The target is UPF0235 protein D0433_08540, from Bacteria.

Target sequence: MSGKYIAVYVHPRARQRRIALRGENRYEVWVPEAPADGAANKAVQRLLAEALTVAPSRLALIRGHTSRKKVFQLMSA

Starting binder, a 90-residue minibinder: GEEVEVIIEVDGERPLKGDYVHIAQYLLKIEDYMVMINILRVRENGKIRIVVNLWPEGDDDDAEEDEEERREVIRRAVERARRIVERLLQ

Every structure and every binding outcome described here is computed by a model; none has been measured.

## M36->E

This mutation puts a glutamate in the middle of the binder's third strand, and predicted binding is far weaker. In the starting design, M36 rests against the target's A7, N25 and R26. With E36, the model no longer settles on a reliable placement for the binder, so there are no new contacts to read. A likely reason is that a charged side chain is a poor replacement for a nonpolar one beside A7, even with R26 nearby. M36 stays.

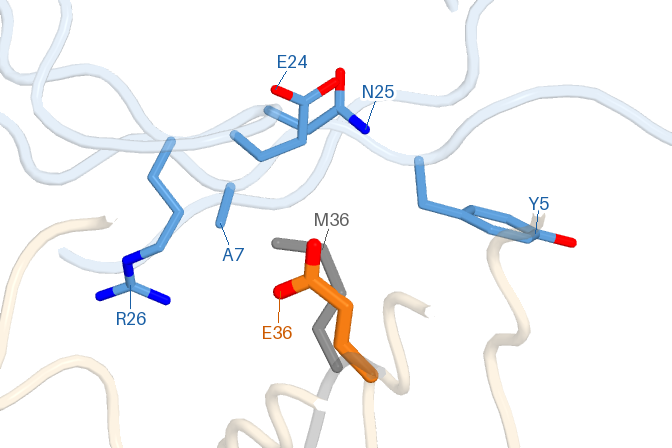
M36->E on the binder, with the target's Y5, A7, E24, N25 and R26 in blue, the old side chain in gray and the new one in orange. These views use one predicted model apiece and draw its polar contacts as dashes; the text goes by what most predictions agree on, which may be fewer bonds.

## M36->N

The same methionine now becomes asparagine, which is polar but uncharged. Predicted affinity again decreases by a large margin. The contacts with A7, N25 and R26 give way to a pose the model cannot place with confidence. Removing the charge does not rescue the position, which suggests that polarity itself, or the loss of nonpolar bulk, is the problem. The best design so far is still the starting one.

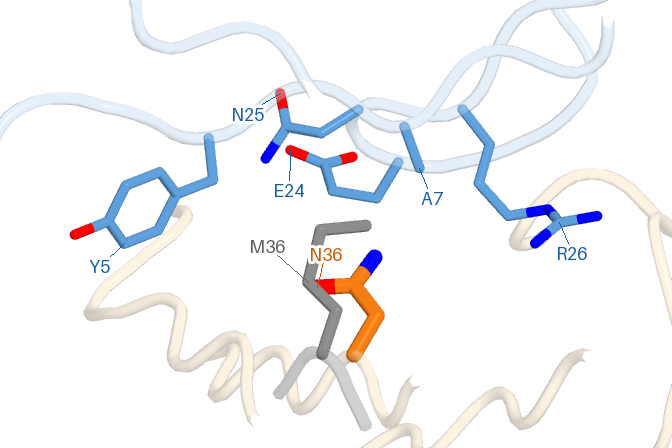
M36->N on the binder, near the target's Y5, A7, E24, N25 and R26.

## M36->S

Serine is smaller still, and this mutation is also predicted to impair binding severely. M36 reaches A7, N25 and R26; for S36, no trustworthy arrangement emerges. Serine is both short and polar, so it probably cannot fill the space that methionine covers. The design is set aside and M36 is kept.

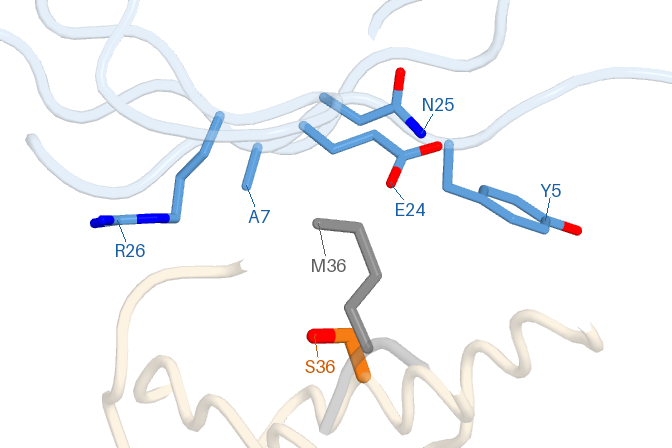
M36->S on the binder, near the target's Y5, A7, E24, N25 and R26.

## D61->S

This mutation is in a binder loop near the target's S67 and R68, and predicted binding is weaker. The D61 side chain hydrogen-bonds to S67 and to the backbone of R68, and it also lies against both residues. S61 keeps only its packing against S67. Elsewhere, the hydrogen bond from the backbone of P56 to the target's K69 disappears. Serine has no negative charge to offer a neighborhood containing R68 and K69, which may account for part of the drop. D61 remains.

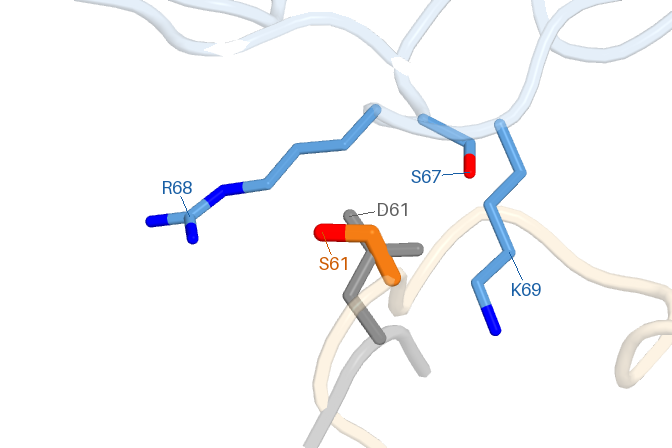
D61->S on the binder, near the target's S67, R68 and K69.

## Q25->M

Q25 sits on the binder's second strand, and changing it to methionine makes predicted binding far weaker. The glutamine side chain hydrogen-bonds to the backbone of the target's Y5 and packs against that residue. With M25, the model loses its confident placement of the binder. Methionine is nonpolar and a poor substitute for an amide in hydrogen bonding, a plausible reason for the result. The best design so far keeps Q25.

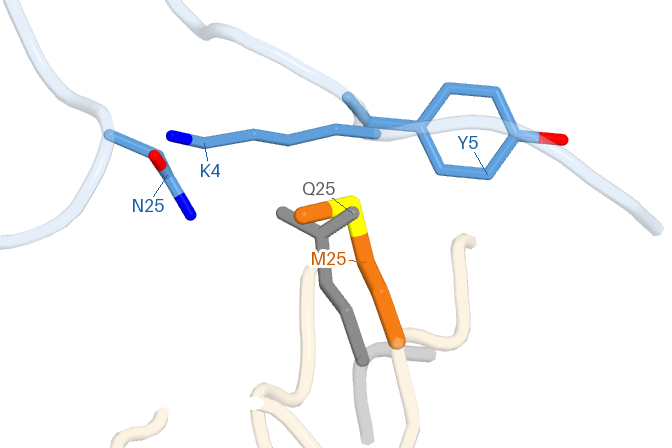
Q25->M on the binder, near the target's K4, Y5 and N25.

## E57->D

Here one acid replaces another in a binder loop, and predicted affinity increases. E57 forms a salt bridge with the target's R63, and the shorter D57 forms one too. The only listed gain is elsewhere: a hydrogen bond between the backbones of binder R14 and target R22. The negative charge suits R63 in both versions, but the contacts do not show why the shorter acid does better. This design becomes the best so far, and D57 is carried forward.

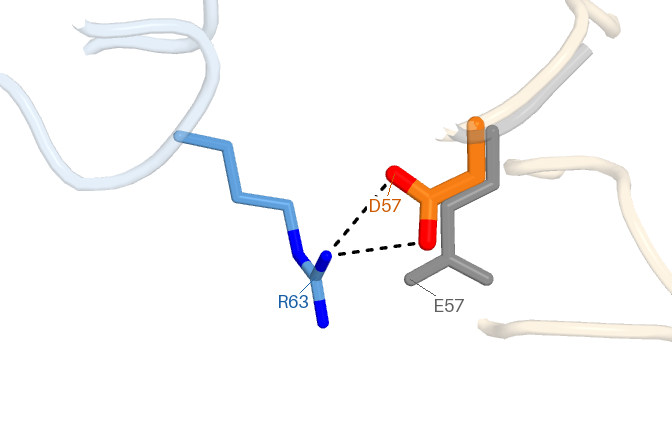
E57->D on the binder, near the target's R63.

## D61->K

Position 61 now changes from aspartate to lysine, reversing its charge, and predicted binding is far weaker. On the D57 background, D61 has a salt bridge with the target's K69 as well as its contacts with S67 and R68. K61 holds no lasting contact with the target. Two hydrogen bonds are lost elsewhere, from H22 to E24 and from the P56 backbone to K69, while M36 gains packing against Y5. A positive side chain facing R68 and K69 probably meets repulsion. D61 stays.

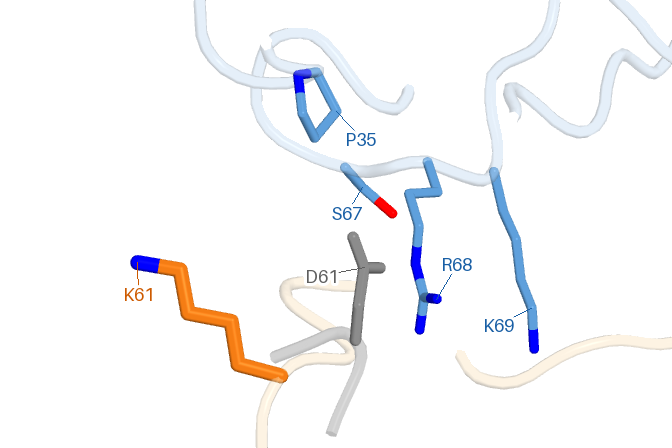
D61->K on the binder, near the target's P35, S67, R68 and K69.

## H22->E

This mutation gives the binder's second strand a negative charge, and it is predicted to improve binding. H22 hydrogen-bonds to the target's E24 and packs against it. E22 instead forms a salt bridge with K4, although it also sits close to E24, which carries the same charge. Binder residue Y20 takes up contact with E24 through a hydrogen bond and packing. The attraction to K4 may outweigh the repulsion from E24, but Y20's new contacts could contribute as well. This is the new best design so far, carrying E22 and D57.

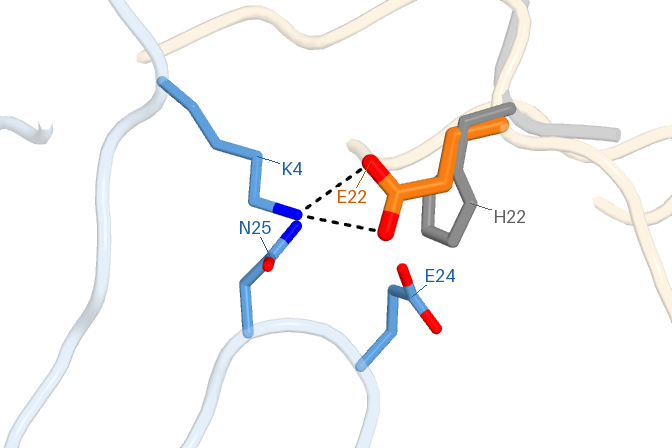
H22->E on the binder, near the target's K4, E24 and N25.

## D61->K, with E22 in place

The lysine mutation is now tried on the updated binder. Predicted binding is weaker, though the drop is less severe than on the earlier background. D61's contacts with S67 and R68 vanish, and K61 finds no stable partner. Also gone are the hydrogen bonds from Y20 to E24 and from the P56 backbone to K69, along with the salt bridge between D62 and R68. Like charges near R68 and K69 remain the simplest explanation. The best design so far keeps D61.

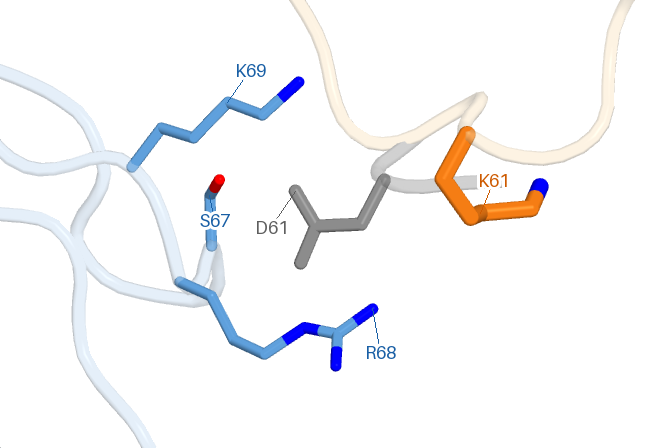
D61->K on the binder carrying E22, near the target's S67, R68 and K69.

## D59->T

In the same loop, aspartate gives way to threonine, and predicted affinity is essentially unchanged. D59 hydrogen-bonds to the target's T66. T59 has only a faint contact with T66 and S67, and the hydrogen bond from Y20 to E24 is lost as well. Those losses might suggest a weaker design, yet the prediction barely moves, and the contacts do not say why. With no gain to justify a switch, D59 stays.

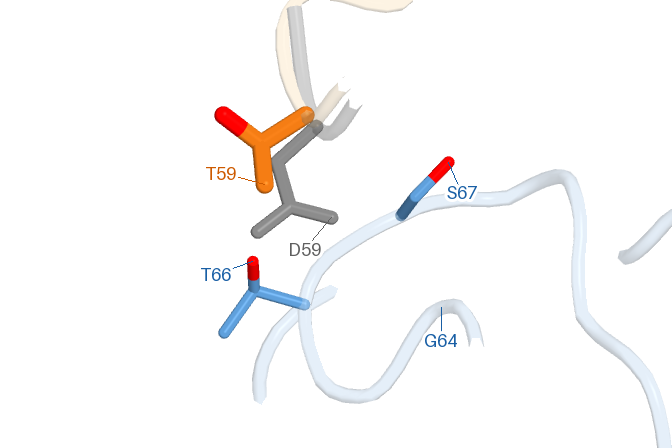
D59->T on the binder, near the target's G64, T66 and S67.

## E22->S

This mutation removes the acid at position 22, and predicted binding is far weaker. E22's salt bridge with the target's K4 is lost, and S22 makes no lasting contact of its own. The P56 backbone hydrogen bond to K69 and the D62 salt bridge with R68 also go. Serine is too short and carries no charge to pair with K4, which fits the decline even though it removes the like charge near E24. E22 is retained.

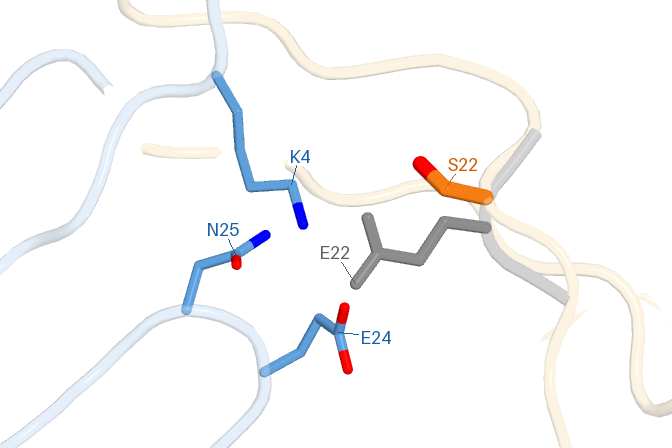
E22->S on the binder, near the target's K4, E24 and N25.

## P15->D

A loop proline becomes aspartate, and the prediction is about level with the best design so far. P15 lies only lightly against the target's L21 and R22, and D15 has no persistent contact at all. Little was being contributed here, so little seems to be lost. The negative charge does not earn a visible partner, despite R22 being nearby. P15 stays.

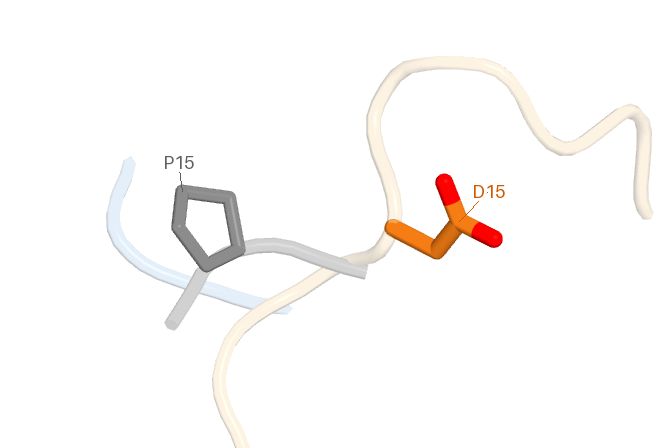
P15->D on the binder, with the old binder laid onto the new pose and no target residue close enough to be drawn.

## Q25->F

Glutamine 25 is replaced by phenylalanine, and predicted binding is far weaker. Q25's hydrogen bond to the Y5 backbone and its packing against Y5 give way to a pose too uncertain to interpret. An aromatic ring might be expected to suit a tyrosine neighbor, but phenylalanine is bulky and its side chain cannot replace the amide's hydrogen bond. Q25 remains in the best design so far.

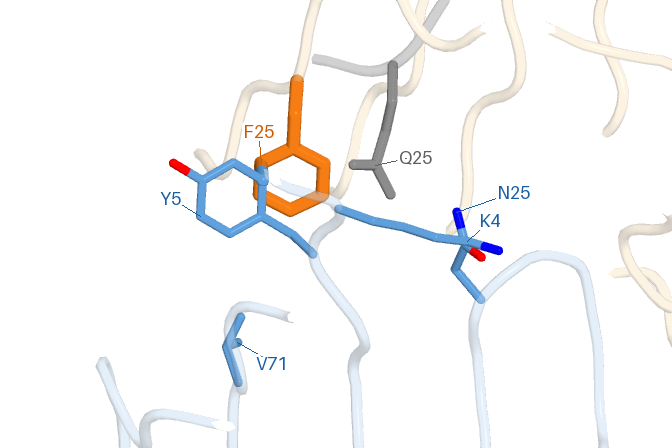
Q25->F on the binder, near the target's K4, Y5, N25 and V71.

## Q25->H

Histidine can hydrogen-bond, yet this mutation is also predicted to impair binding severely. H25 keeps the hydrogen bond to the Y5 backbone, adds one to N25, and packs against K4, Y5 and N25. Binder N53 gains a hydrogen bond to R26. Against that, N38 loses its hydrogen bond to the E24 backbone, and D62 loses its salt bridge with R68. The local contacts look richer, so they do not explain the size of the drop; the losses elsewhere may matter more. Q25 stays.

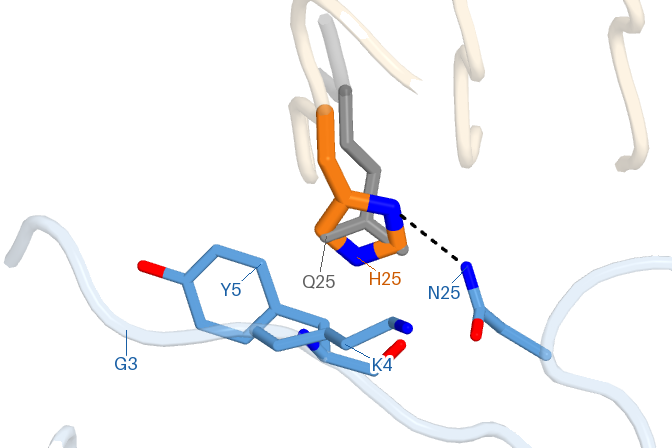
Q25->H on the binder, near the target's G3, K4, Y5 and N25.

## E13->D

Another acid is shortened, this time in the loop before the second strand, and predicted affinity increases. E13 has no lasting contact with the target, while D13 comes into light contact with R22 and R26. A negative charge near two arginines is favorable chemistry, though such slight contact is thin evidence for the cause. The design becomes the best so far, now carrying D13, E22 and D57.

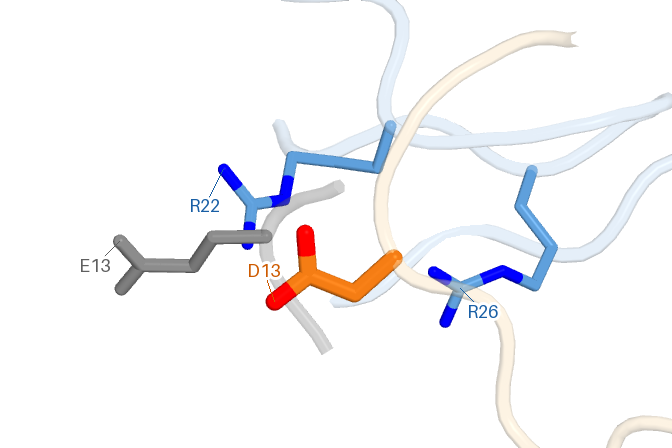
E13->D on the binder, near the target's R22 and R26.

## Q25->R

Arginine brings length, polarity and a positive charge to position 25, and predicted binding is far weaker. The glutamine's hydrogen bond and packing at Y5 are replaced by an arrangement the model cannot pin down. Arginine can hydrogen-bond, but its charge probably sits poorly near the target's K4. Q25 is kept.

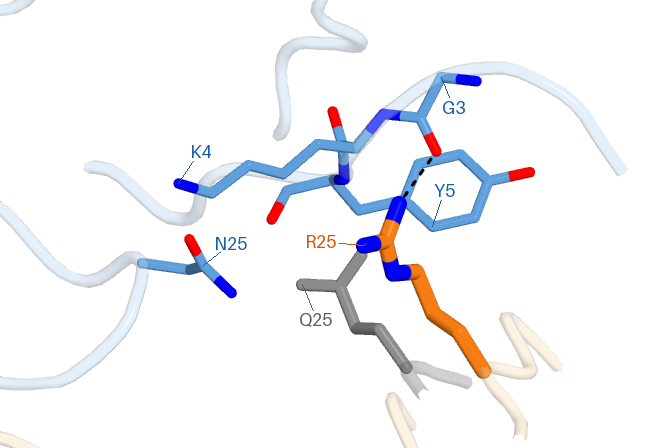
Q25->R on the binder, near the target's G3, K4, Y5 and N25.

## N38->Q

This mutation keeps the amide but lengthens the side chain, and predicted affinity falls sharply. On the third strand, N38 hydrogen-bonds to the backbone of the target's E24 and to N25, and packs against E24. With Q38, no dependable pose remains. Since the chemical group is the same, the extra length is the likeliest culprit. N38 stays.

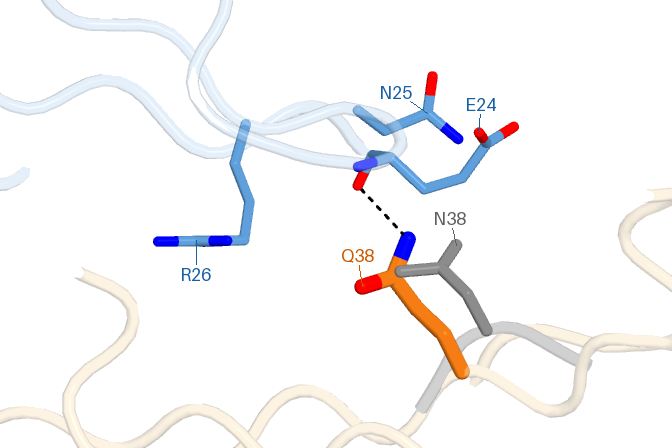
N38->Q on the binder, near the target's E24, N25 and R26.

## L16->M

One nonpolar loop residue replaces another, and predicted binding holds steady. Residue 16 reaches the target's E24 through a hydrogen bond from its own backbone, and that bond is present with either side chain. This may be why the swap matters so little. L16 remains.

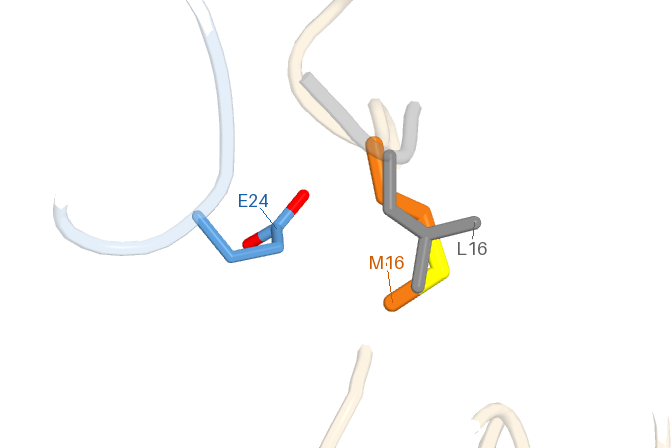
L16->M on the binder, near the target's E24.

## The final design

The overall best is the design carrying E13->D, H22->E and E57->D. Its predicted binding is far stronger than that of the starting design, and the model is confident in its interface.

Final binder: GEEVEVIIEVDGDRPLKGDYVEIAQYLLKIEDYMVMINILRVRENGKIRIVVNLWPDGDDDDAEEDEEERREVIRRAVERARRIVERLLQ

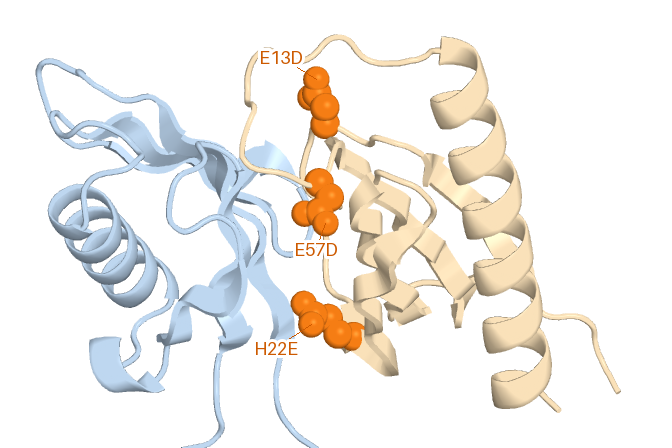
The whole final complex, with the target in pale blue, the binder in pale orange, and the side chains that differ from the start shown as orange spheres.

## What this target wants from a binder

The predictions favor a binder whose central strands fit closely and whose loops bring negative charge to the target's basic residues.

On the strands, position 36 favors methionine beside A7 and N25; glutamate, asparagine and serine all do far worse there. Position 25 favors glutamine at Y5. Methionine, phenylalanine, histidine and arginine all fail to replace it, and the histidine result shows that keeping the hydrogen bond to Y5's backbone is not enough. Position 38 favors asparagine, whose shorter amide serves E24 and N25 where glutamine does not. At position 22, glutamate is preferred over histidine and serine, probably for its salt bridge with K4.

In the loops, aspartate at 61 suits S67, R68 and K69. Serine weakens the prediction, and lysine does so on both backgrounds tried, so positive charge is best avoided there. Aspartate is favored over glutamate at 57, facing R63, and at 13, near R22 and R26, though the reason for preferring the shorter acid is unclear. Positions 15, 16 and 59 look more forgiving, at least to the single substitution tried at each.